A minibinder against sigma-70 from Zavarzinia

The starting design is a helical minibinder of 67 residues that rests its first two helices against the target, RNA polymerase subunit sigma-70 from Zavarzinia. All structures and binding effects here are predictions, not measurements.

Target sequence: MSAAAGTAVITALLPVLRRFARKLAGSAAEGDDLLQESCERMLKYLRRTPEAEIGRAWCYAVVRNCWVDLHRRRSRHAAFTRPLAEDEDIDSLHTINAPDLHFDDIWRHVDRLPPIHRETILLCCIEDLSSEEAAAVLDVPAGTVRSRLARAKLALADAIGVEVSHG

Starting binder: SDEALEELKLLVKILTSVFENEPEILKKILEIFAEQAKDDPKLSKFLKKEIKKADKAIKKAEKRNGN

Predicted structure:
Amino acid sequence: MSAAAGTAVITALLPVLRRFARKLAGSAAEGDDLLQESCERMLKYLRRTPEAEIGRAWCYAVVRNCWVDLHRRRSRHAAFTRPLAEDEDIDSLHTINAPDLHFDDIWRHVDRLPPIHRETILLCCIEDLSSEEAAAVLDVPAGTVRSRLARAKLALADAIGVEVSHG
Amino acid sequence: SDEALEELKLLVKILTSVFENEPEILKKILEIFAEQAKDDPKLSKFLKKEIKKADKAIKKAEKRNGN
Repeated sequence: MSAAAGTAVITALLPVLRRFARKLAGSAAEGDDLLQESCERMLKYLRRTPEAEIGRAWCYAVVRNCWVDLHRRRSRHAAFTRPLAEDEDIDSLHTINAPDLHFDDIWRHVDRLPPIHRETILLCCIEDLSSEEAAAVLDVPAGTVRSRLARAKLALADAIGVEVSHG
Repeated sequence: SDEALEELKLLVKILTSVFENEPEILKKILEIFAEQAKDDPKLSKFLKKEIKKADKAIKKAEKRNGN
């Protein structure tokens, strides 16, 4: 495909890529920075490879890989990879009563998921990628995506703290 | 606002997937959201539709359990 056609694909996807970047990064400001860096990488690739065919899975992969690169830089400061995460005691998040539940609280629980769970929920539940498409984005087998999704759903259900048939 | 509706739609997509086998829990959560959104017609209309979907899923689960 031409560079103009590739740019048109990226442009058409910007609203969903912005949504994905913002939810993946955890804030509008960090998500917009992530999207800008990702778009720069996409356009650089198209200049270098003008006949390349690109689709939505590739665009999501560029965003996700850019985000992973940012975390790898933080992991290279390795002695402090999780100072704030260690302050958040998992035991303190046992339950939330359903009558007090607000949808902002649920978004907060999504934001607090481990990155491996959060990215899988975003790709599969929000962005509606198939297991095969998400596998291409994450560079893992489709079976791995399915198992990660199952575990991510359980982690989110536990974080929400809604009583399941116990009452 | 239209932004609030879009955020709620995304959240309901997640919750429907998380609680796909527990539609009574999903319905309970949606009813809590509907009370919070009672003064917003767009959110209320969307939530009423999603509650009806959850009711259908509950009836399917009851048939599977022999009720």

Binder helix 1 covers a hydrophobic surface that includes target Ile106, Trp107, Ile126 and Ala157, with salt bridges to target Lys23, Asp128 and Lys153. Helix 2 lies along the target loop around Leu101. Every swap is made in the binder, on the best design so far, called the reference, and carries forward only if it yields a new reference.

The first design swaps glutamate 7 to glutamine, leucine 11 to alanine, lysine 28 to arginine and phenylalanine 33 to leucine. Glu7 contacts target Lys23 and Trp107, Leu11 and Phe33 share target Phe103 and Ile106, and Lys28 has no lasting partner. Following these swaps, the binder is predicted to bind about as strongly as before. The Lys23 salt bridge becomes a hydrogen bond and the smaller side chains shed some packing, perhaps offset by new contacts with target Ile160 and Val164.

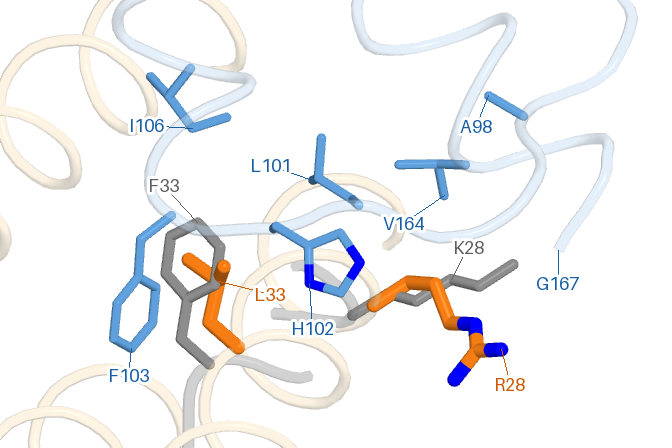
Phenylalanine 33 to leucine and lysine 28 to arginine, with old side chains gray, new ones orange and target residues, including Phe103 and Val164, blue. Each close-up shows one of several predicted models, with close polar atoms joined by dashes; the text goes by what most predictions agree on, which may be fewer bonds.

Next come lysine 13 to histidine, serine 17 to glutamate, phenylalanine 19 to leucine and isoleucine 32 to alanine. Their original target partners include Asp128, Lys153, Ile160 and Leu101, respectively. The computed verdict is greatly reduced binding. His13 lacks the Asp128 salt bridge, Glu17 pairs with Lys153 but approaches the like-charged Asp128, and both hydrophobic positions lose their former partners. Any of these could contribute.

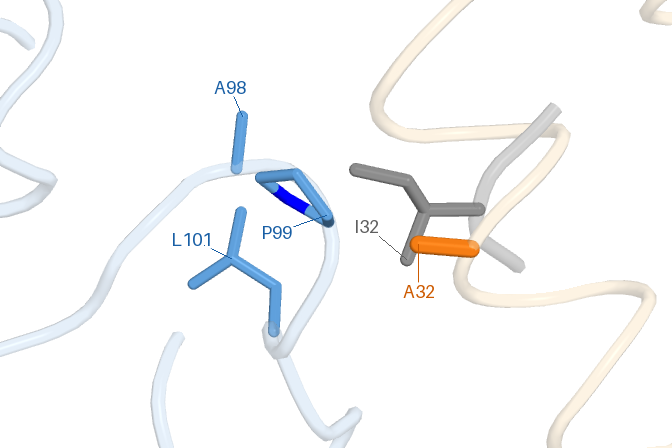
Isoleucine 32 to alanine, beside target Ala98, Pro99 and Leu101.

Glutamine 36 to asparagine shortens a residue that hydrogen-bonds to the target's Leu101 backbone and touches its His102. The variant shows essentially unchanged predicted binding. Asn36 keeps both contacts and adds a hydrogen bond to His102, so either amide seems to fit.

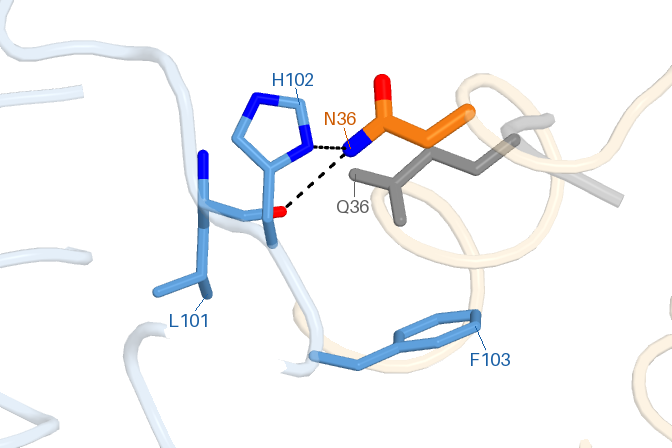
Glutamine 36 to asparagine, beside target Leu101 and His102.

Another design combines leucine 10 to phenylalanine, valine 18 to serine, isoleucine 32 to leucine and phenylalanine 33 to isoleucine. The originals lean on target Trp107, Ala157, Leu101 and Phe103, respectively, among others. The modelled hold on the target is far looser. No reliable placement emerges, so contacts cannot explain the loss.

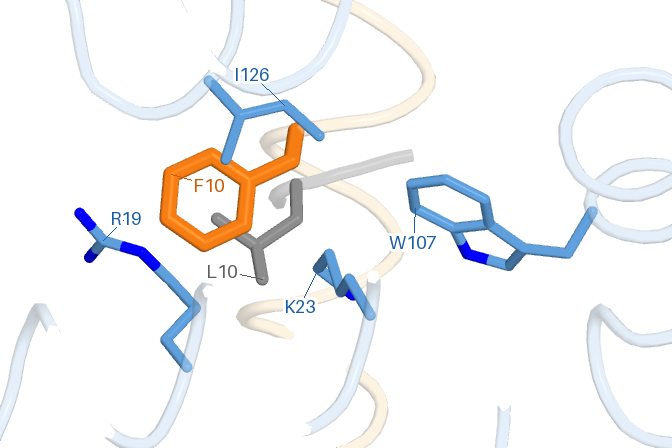
Leucine 10 to phenylalanine, with target Arg19, Trp107 and Ile126.

Alanine 4 to glutamate adds charge at a position with no stable target contact. Compared with the reference, expected affinity is about the same. Glu4 also finds no steady partner, which probably explains this.

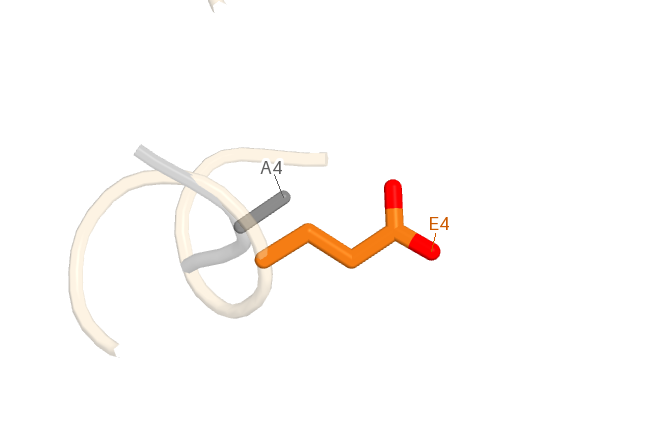
Alanine 4 to glutamate, with no target residue close enough to draw.

Valine 18 to alanine trims a side chain lying against target Lys153 and Ala157. Following this swap, the binder is predicted to bind more weakly. Ala18 only grazes these residues and target Leu156, suggesting that valine's two methyl groups supply useful packing.

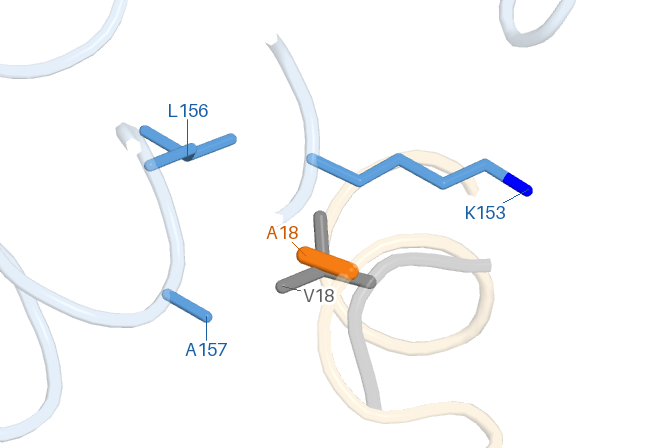
Valine 18 to alanine, facing target Lys153, Leu156 and Ala157.

Glutamate 7 to aspartate shortens the acid that pairs with target Lys23 and hydrogen-bonds to target Trp107. The predicted verdict is roughly unchanged binding. Asp7 keeps both interactions, so its reach appears sufficient.

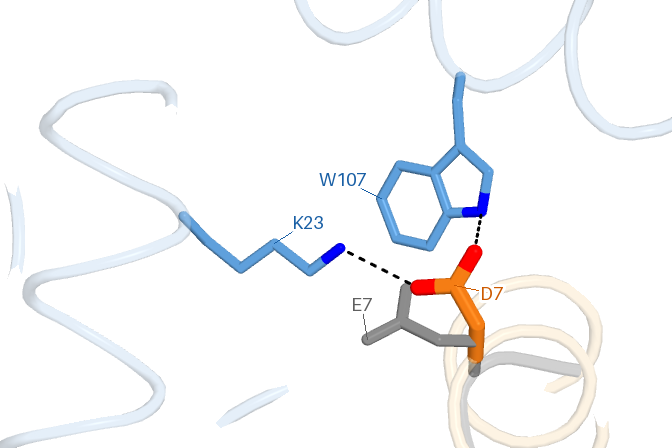
Glutamate 7 to aspartate, near target Lys23 and Trp107.

The next design swaps alanine 4 to glutamate, leucine 11 to alanine, serine 17 to glutamine and leucine 43 to methionine. Leu11 touches target Phe103, Ile106 and Trp107, Ser17 hydrogen-bonds to target Lys153, and the other two lack steady partners. This variant shows improved predicted binding and becomes the reference, with all four swaps kept. Gln17 rests on target Cys125 and hydrogen-bonds to its backbone, Met43 reaches Phe103 from helix 3, Glu4 brushes the same ring, and Ala11 retains only Ile106. The new contacts may outweigh the lost ones, but no single swap can be credited.

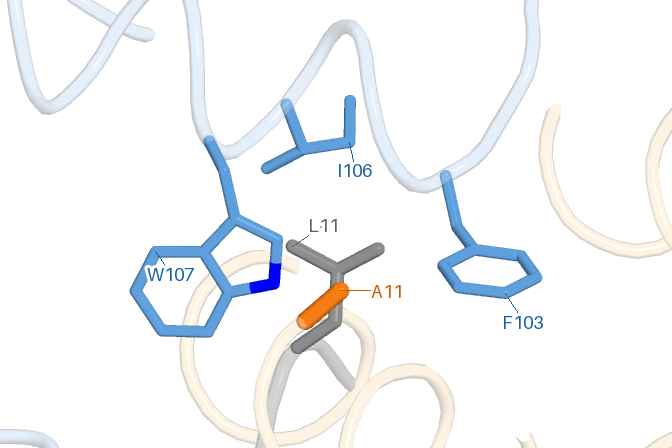
Leucine 11 to alanine, among target Phe103, Ile106 and Trp107.

Leucine 8 to phenylalanine enlarges a residue that now touches target Phe103. The modelled hold is neither clearly tighter nor looser. Phe8 keeps that contact while binder Met43 loses it, possibly just an exchange of packing.

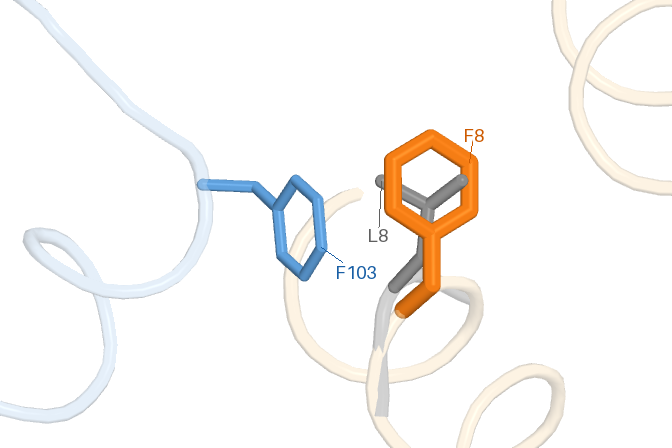
Leucine 8 to phenylalanine, beside target Phe103.

Glutamate 7 to phenylalanine, leucine 8 to methionine, alanine 11 to phenylalanine and valine 18 to tyrosine come together. The old target partners include Lys23, Phe103, Ile106 and Leu156, respectively. Against the reference, the design shows a large loss of predicted affinity. Its position on the target is uncertain, so crowding by the three new rings is only a guess.

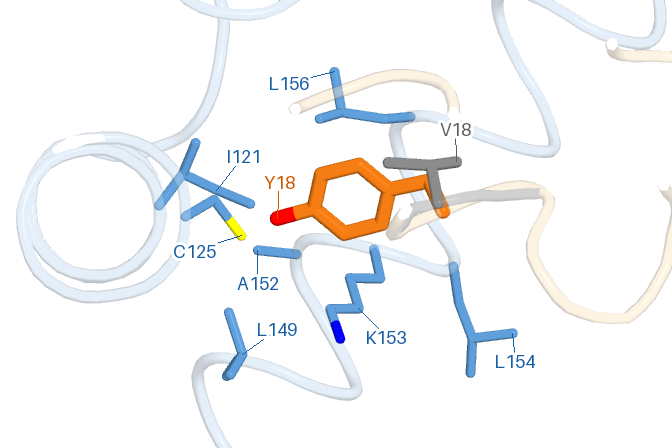
Valine 18 to tyrosine, laid onto the reference pose near target Ile121, Cys125, Lys153 and Leu156.

Alanine 11 to proline alters a helix 1 residue touching target Ile106. After the swap, binding is expected to be weaker. Pro11 also reaches target Phe103 and Trp107, but binder Glu7 loses its salt bridge and hydrogen bond. Proline lacks a backbone amide hydrogen and may distort the helix.

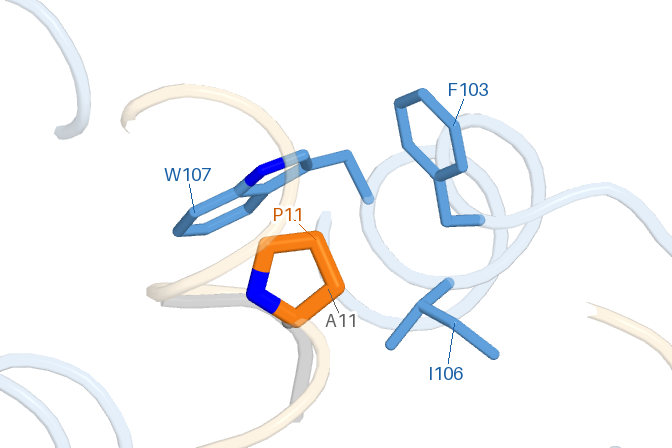
Alanine 11 to proline, among target Phe103, Ile106 and Trp107.

Next are glutamate 4 to leucine, leucine 10 to phenylalanine, alanine 11 to glutamate and lysine 13 to arginine. On the target, Glu4 grazes Phe103, Leu10 covers Arg19, Trp107 and Ile126, Ala11 meets Ile106, and Lys13 pairs with Asp128. The computed verdict is sharply reduced binding. Arg13 bonds to the target backbone without the salt bridge, Phe10 loses Trp107, and Glu11 puts charge against hydrophobic Ile106. Each is a plausible cost.

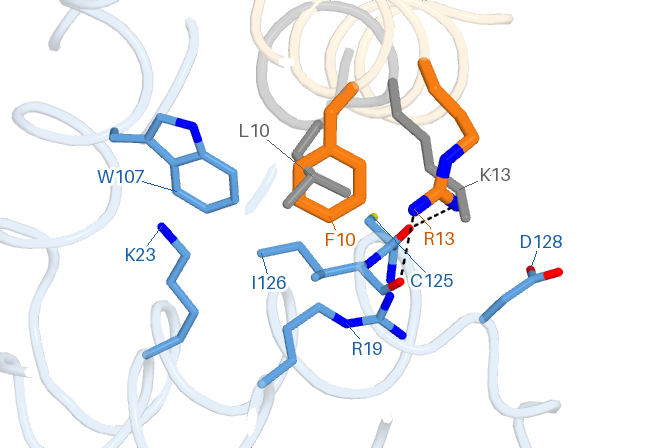
Lysine 13 to arginine and leucine 10 to phenylalanine, near target Trp107, Ile126 and Asp128.

Leucine 10 to serine puts a small polar group where leucine meets target Arg19, Trp107 and Ile126. The variant shows reduced predicted binding. Ser10 keeps only Trp107, and its hydroxyl may suit this largely nonpolar spot poorly.

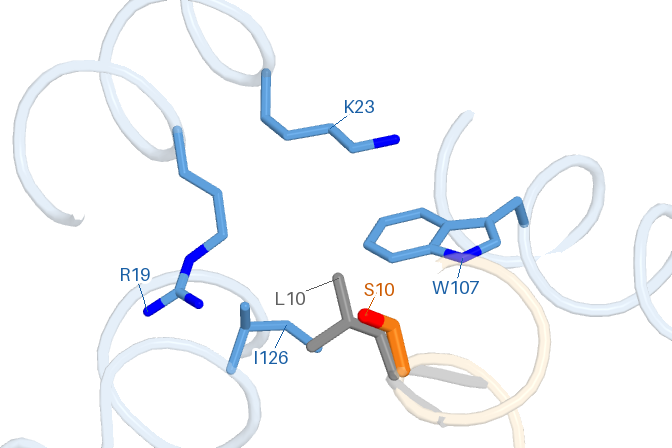
Leucine 10 to serine, facing target Arg19, Trp107 and Ile126.

Leucine 10 to phenylalanine, now alone, presents a ring to those same target residues. The modelled hold is looser. Phe10 keeps leucine's partners, but binder Ile14 loses target Ile121. The ring may disturb nearby packing, though the Phe8 design loses that contact with little effect.

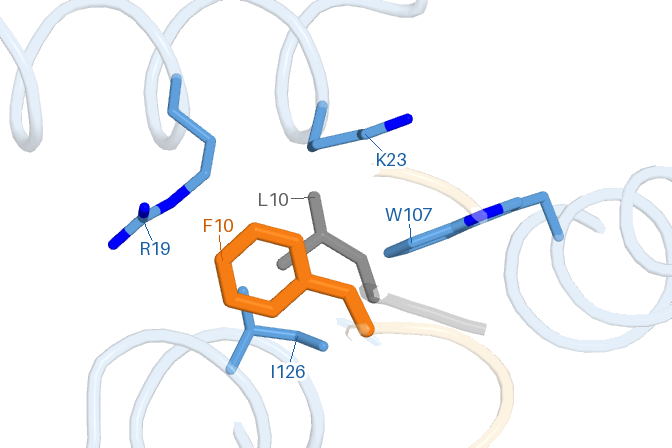
Leucine 10 to phenylalanine, facing target Arg19, Trp107 and Ile126.

Phenylalanine 19 to tryptophan enlarges the ring on target Ala157 and Ile160. Relative to the reference, predicted affinity is little changed. Trp19 keeps both partners, which apparently suffices despite some lost packing nearby.

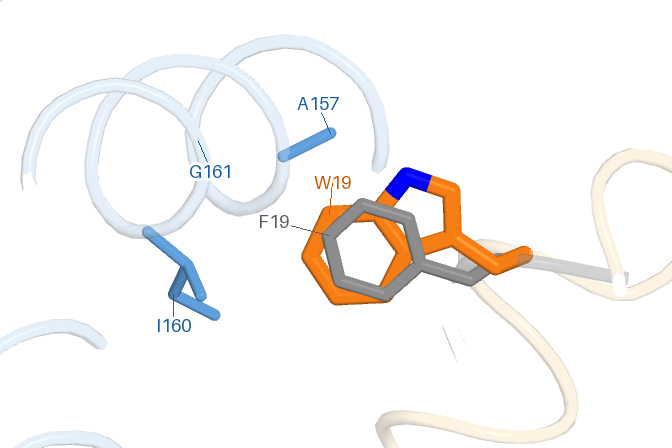
Phenylalanine 19 to tryptophan, beside target Ala157 and Ile160.

Another design swaps glutamate 4 to histidine, lysine 13 to aspartate, phenylalanine 19 to tyrosine and isoleucine 29 to tyrosine. On the target, Glu4 brushes Phe103, Lys13 engages Ile126 and Asp128, Phe19 covers Ala157 and Ile160, and Ile29 meets Leu101 and Val164. With these swaps, the binder is predicted to bind much more weakly. Asp13 has no stable partner, Tyr29 picks up Ile160 as Tyr19 loses it, and binder Leu10 and Ile14 leave target Trp107. Reversing the charge near Asp128 is a likely contributor, but is not isolated.

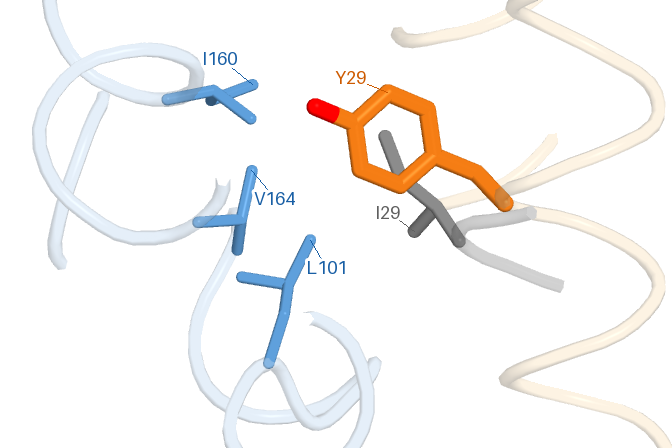
Isoleucine 29 to tyrosine, near target Leu101, Ile160 and Val164.

Leucine 10 to glycine removes the side chain lying on target Arg19, Trp107 and Ile126. The predicted verdict is improved binding, and this design becomes the reference. Gly10 only skims Trp107 and Ile126, and binder Glu7 and Gln17 each lose a hydrogen bond, so the contacts do not explain the gain. Glycine might relieve crowding without burying a hydroxyl as serine could, but that is speculation.

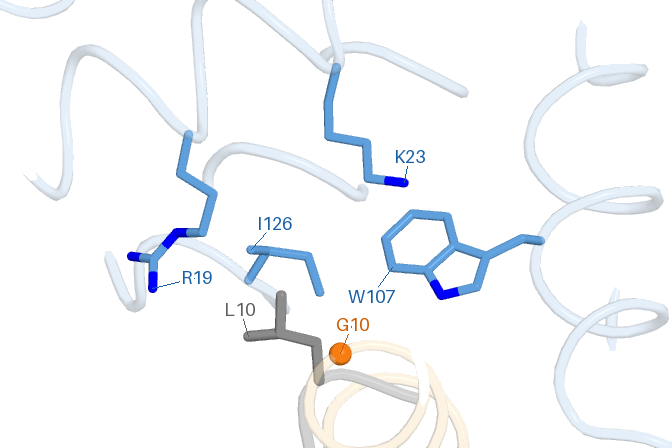
Leucine 10 to glycine, facing target Arg19, Trp107 and Ile126.

This last reference is the best design overall, with stronger predicted binding than the start and a confidently modelled interface. Its new residues are Glu4, Gly10, Ala11, Gln17 and Met43.

Final binder: SDEELEELKGAVKILTQVFENEPEILKKILEIFAEQAKDDPKMSKFLKKEIKKADKAIKKAEKRNGN

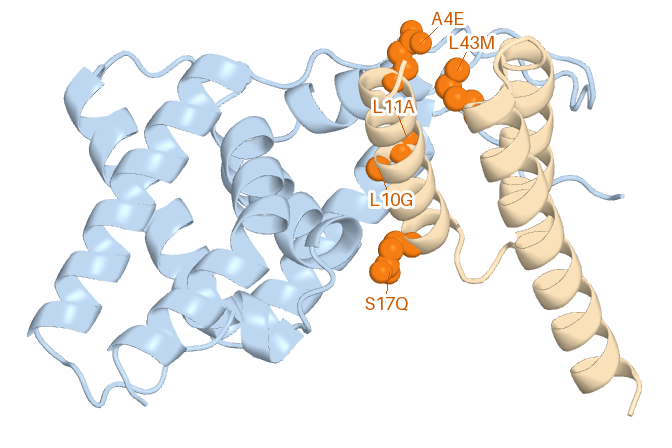
The whole final complex, target pale blue and binder pale orange, with side chains that differ from the start as orange spheres.

The predictions favor a hydrophobic face on helix 1, with binder Ile14 against target Trp107, Ile121 and Ile126, and binder Leu15 against target Ile106 and Ile160. Near target Ala157, they prefer valine to alanine at binder position 18 and accept phenylalanine or tryptophan at 19. Binder Leu8, Ala11, Phe33 and Met43 surround target Phe103, while binder Ile29, Ile32 and an amide at 36 hold the adjoining loop. The favored designs also keep binder Lys13 opposite target Asp128, an acid at 7 opposite target Lys23, and binder Gln17 on target Cys125.

At binder position 10, the predictions favor glycine over leucine, and leucine over serine or phenylalanine. They argue against proline at 11. Less certainly, because these swaps occur only in combinations, they also disfavor acids at 11, 13 or 17 and several new aromatic rings on helix 1 at once.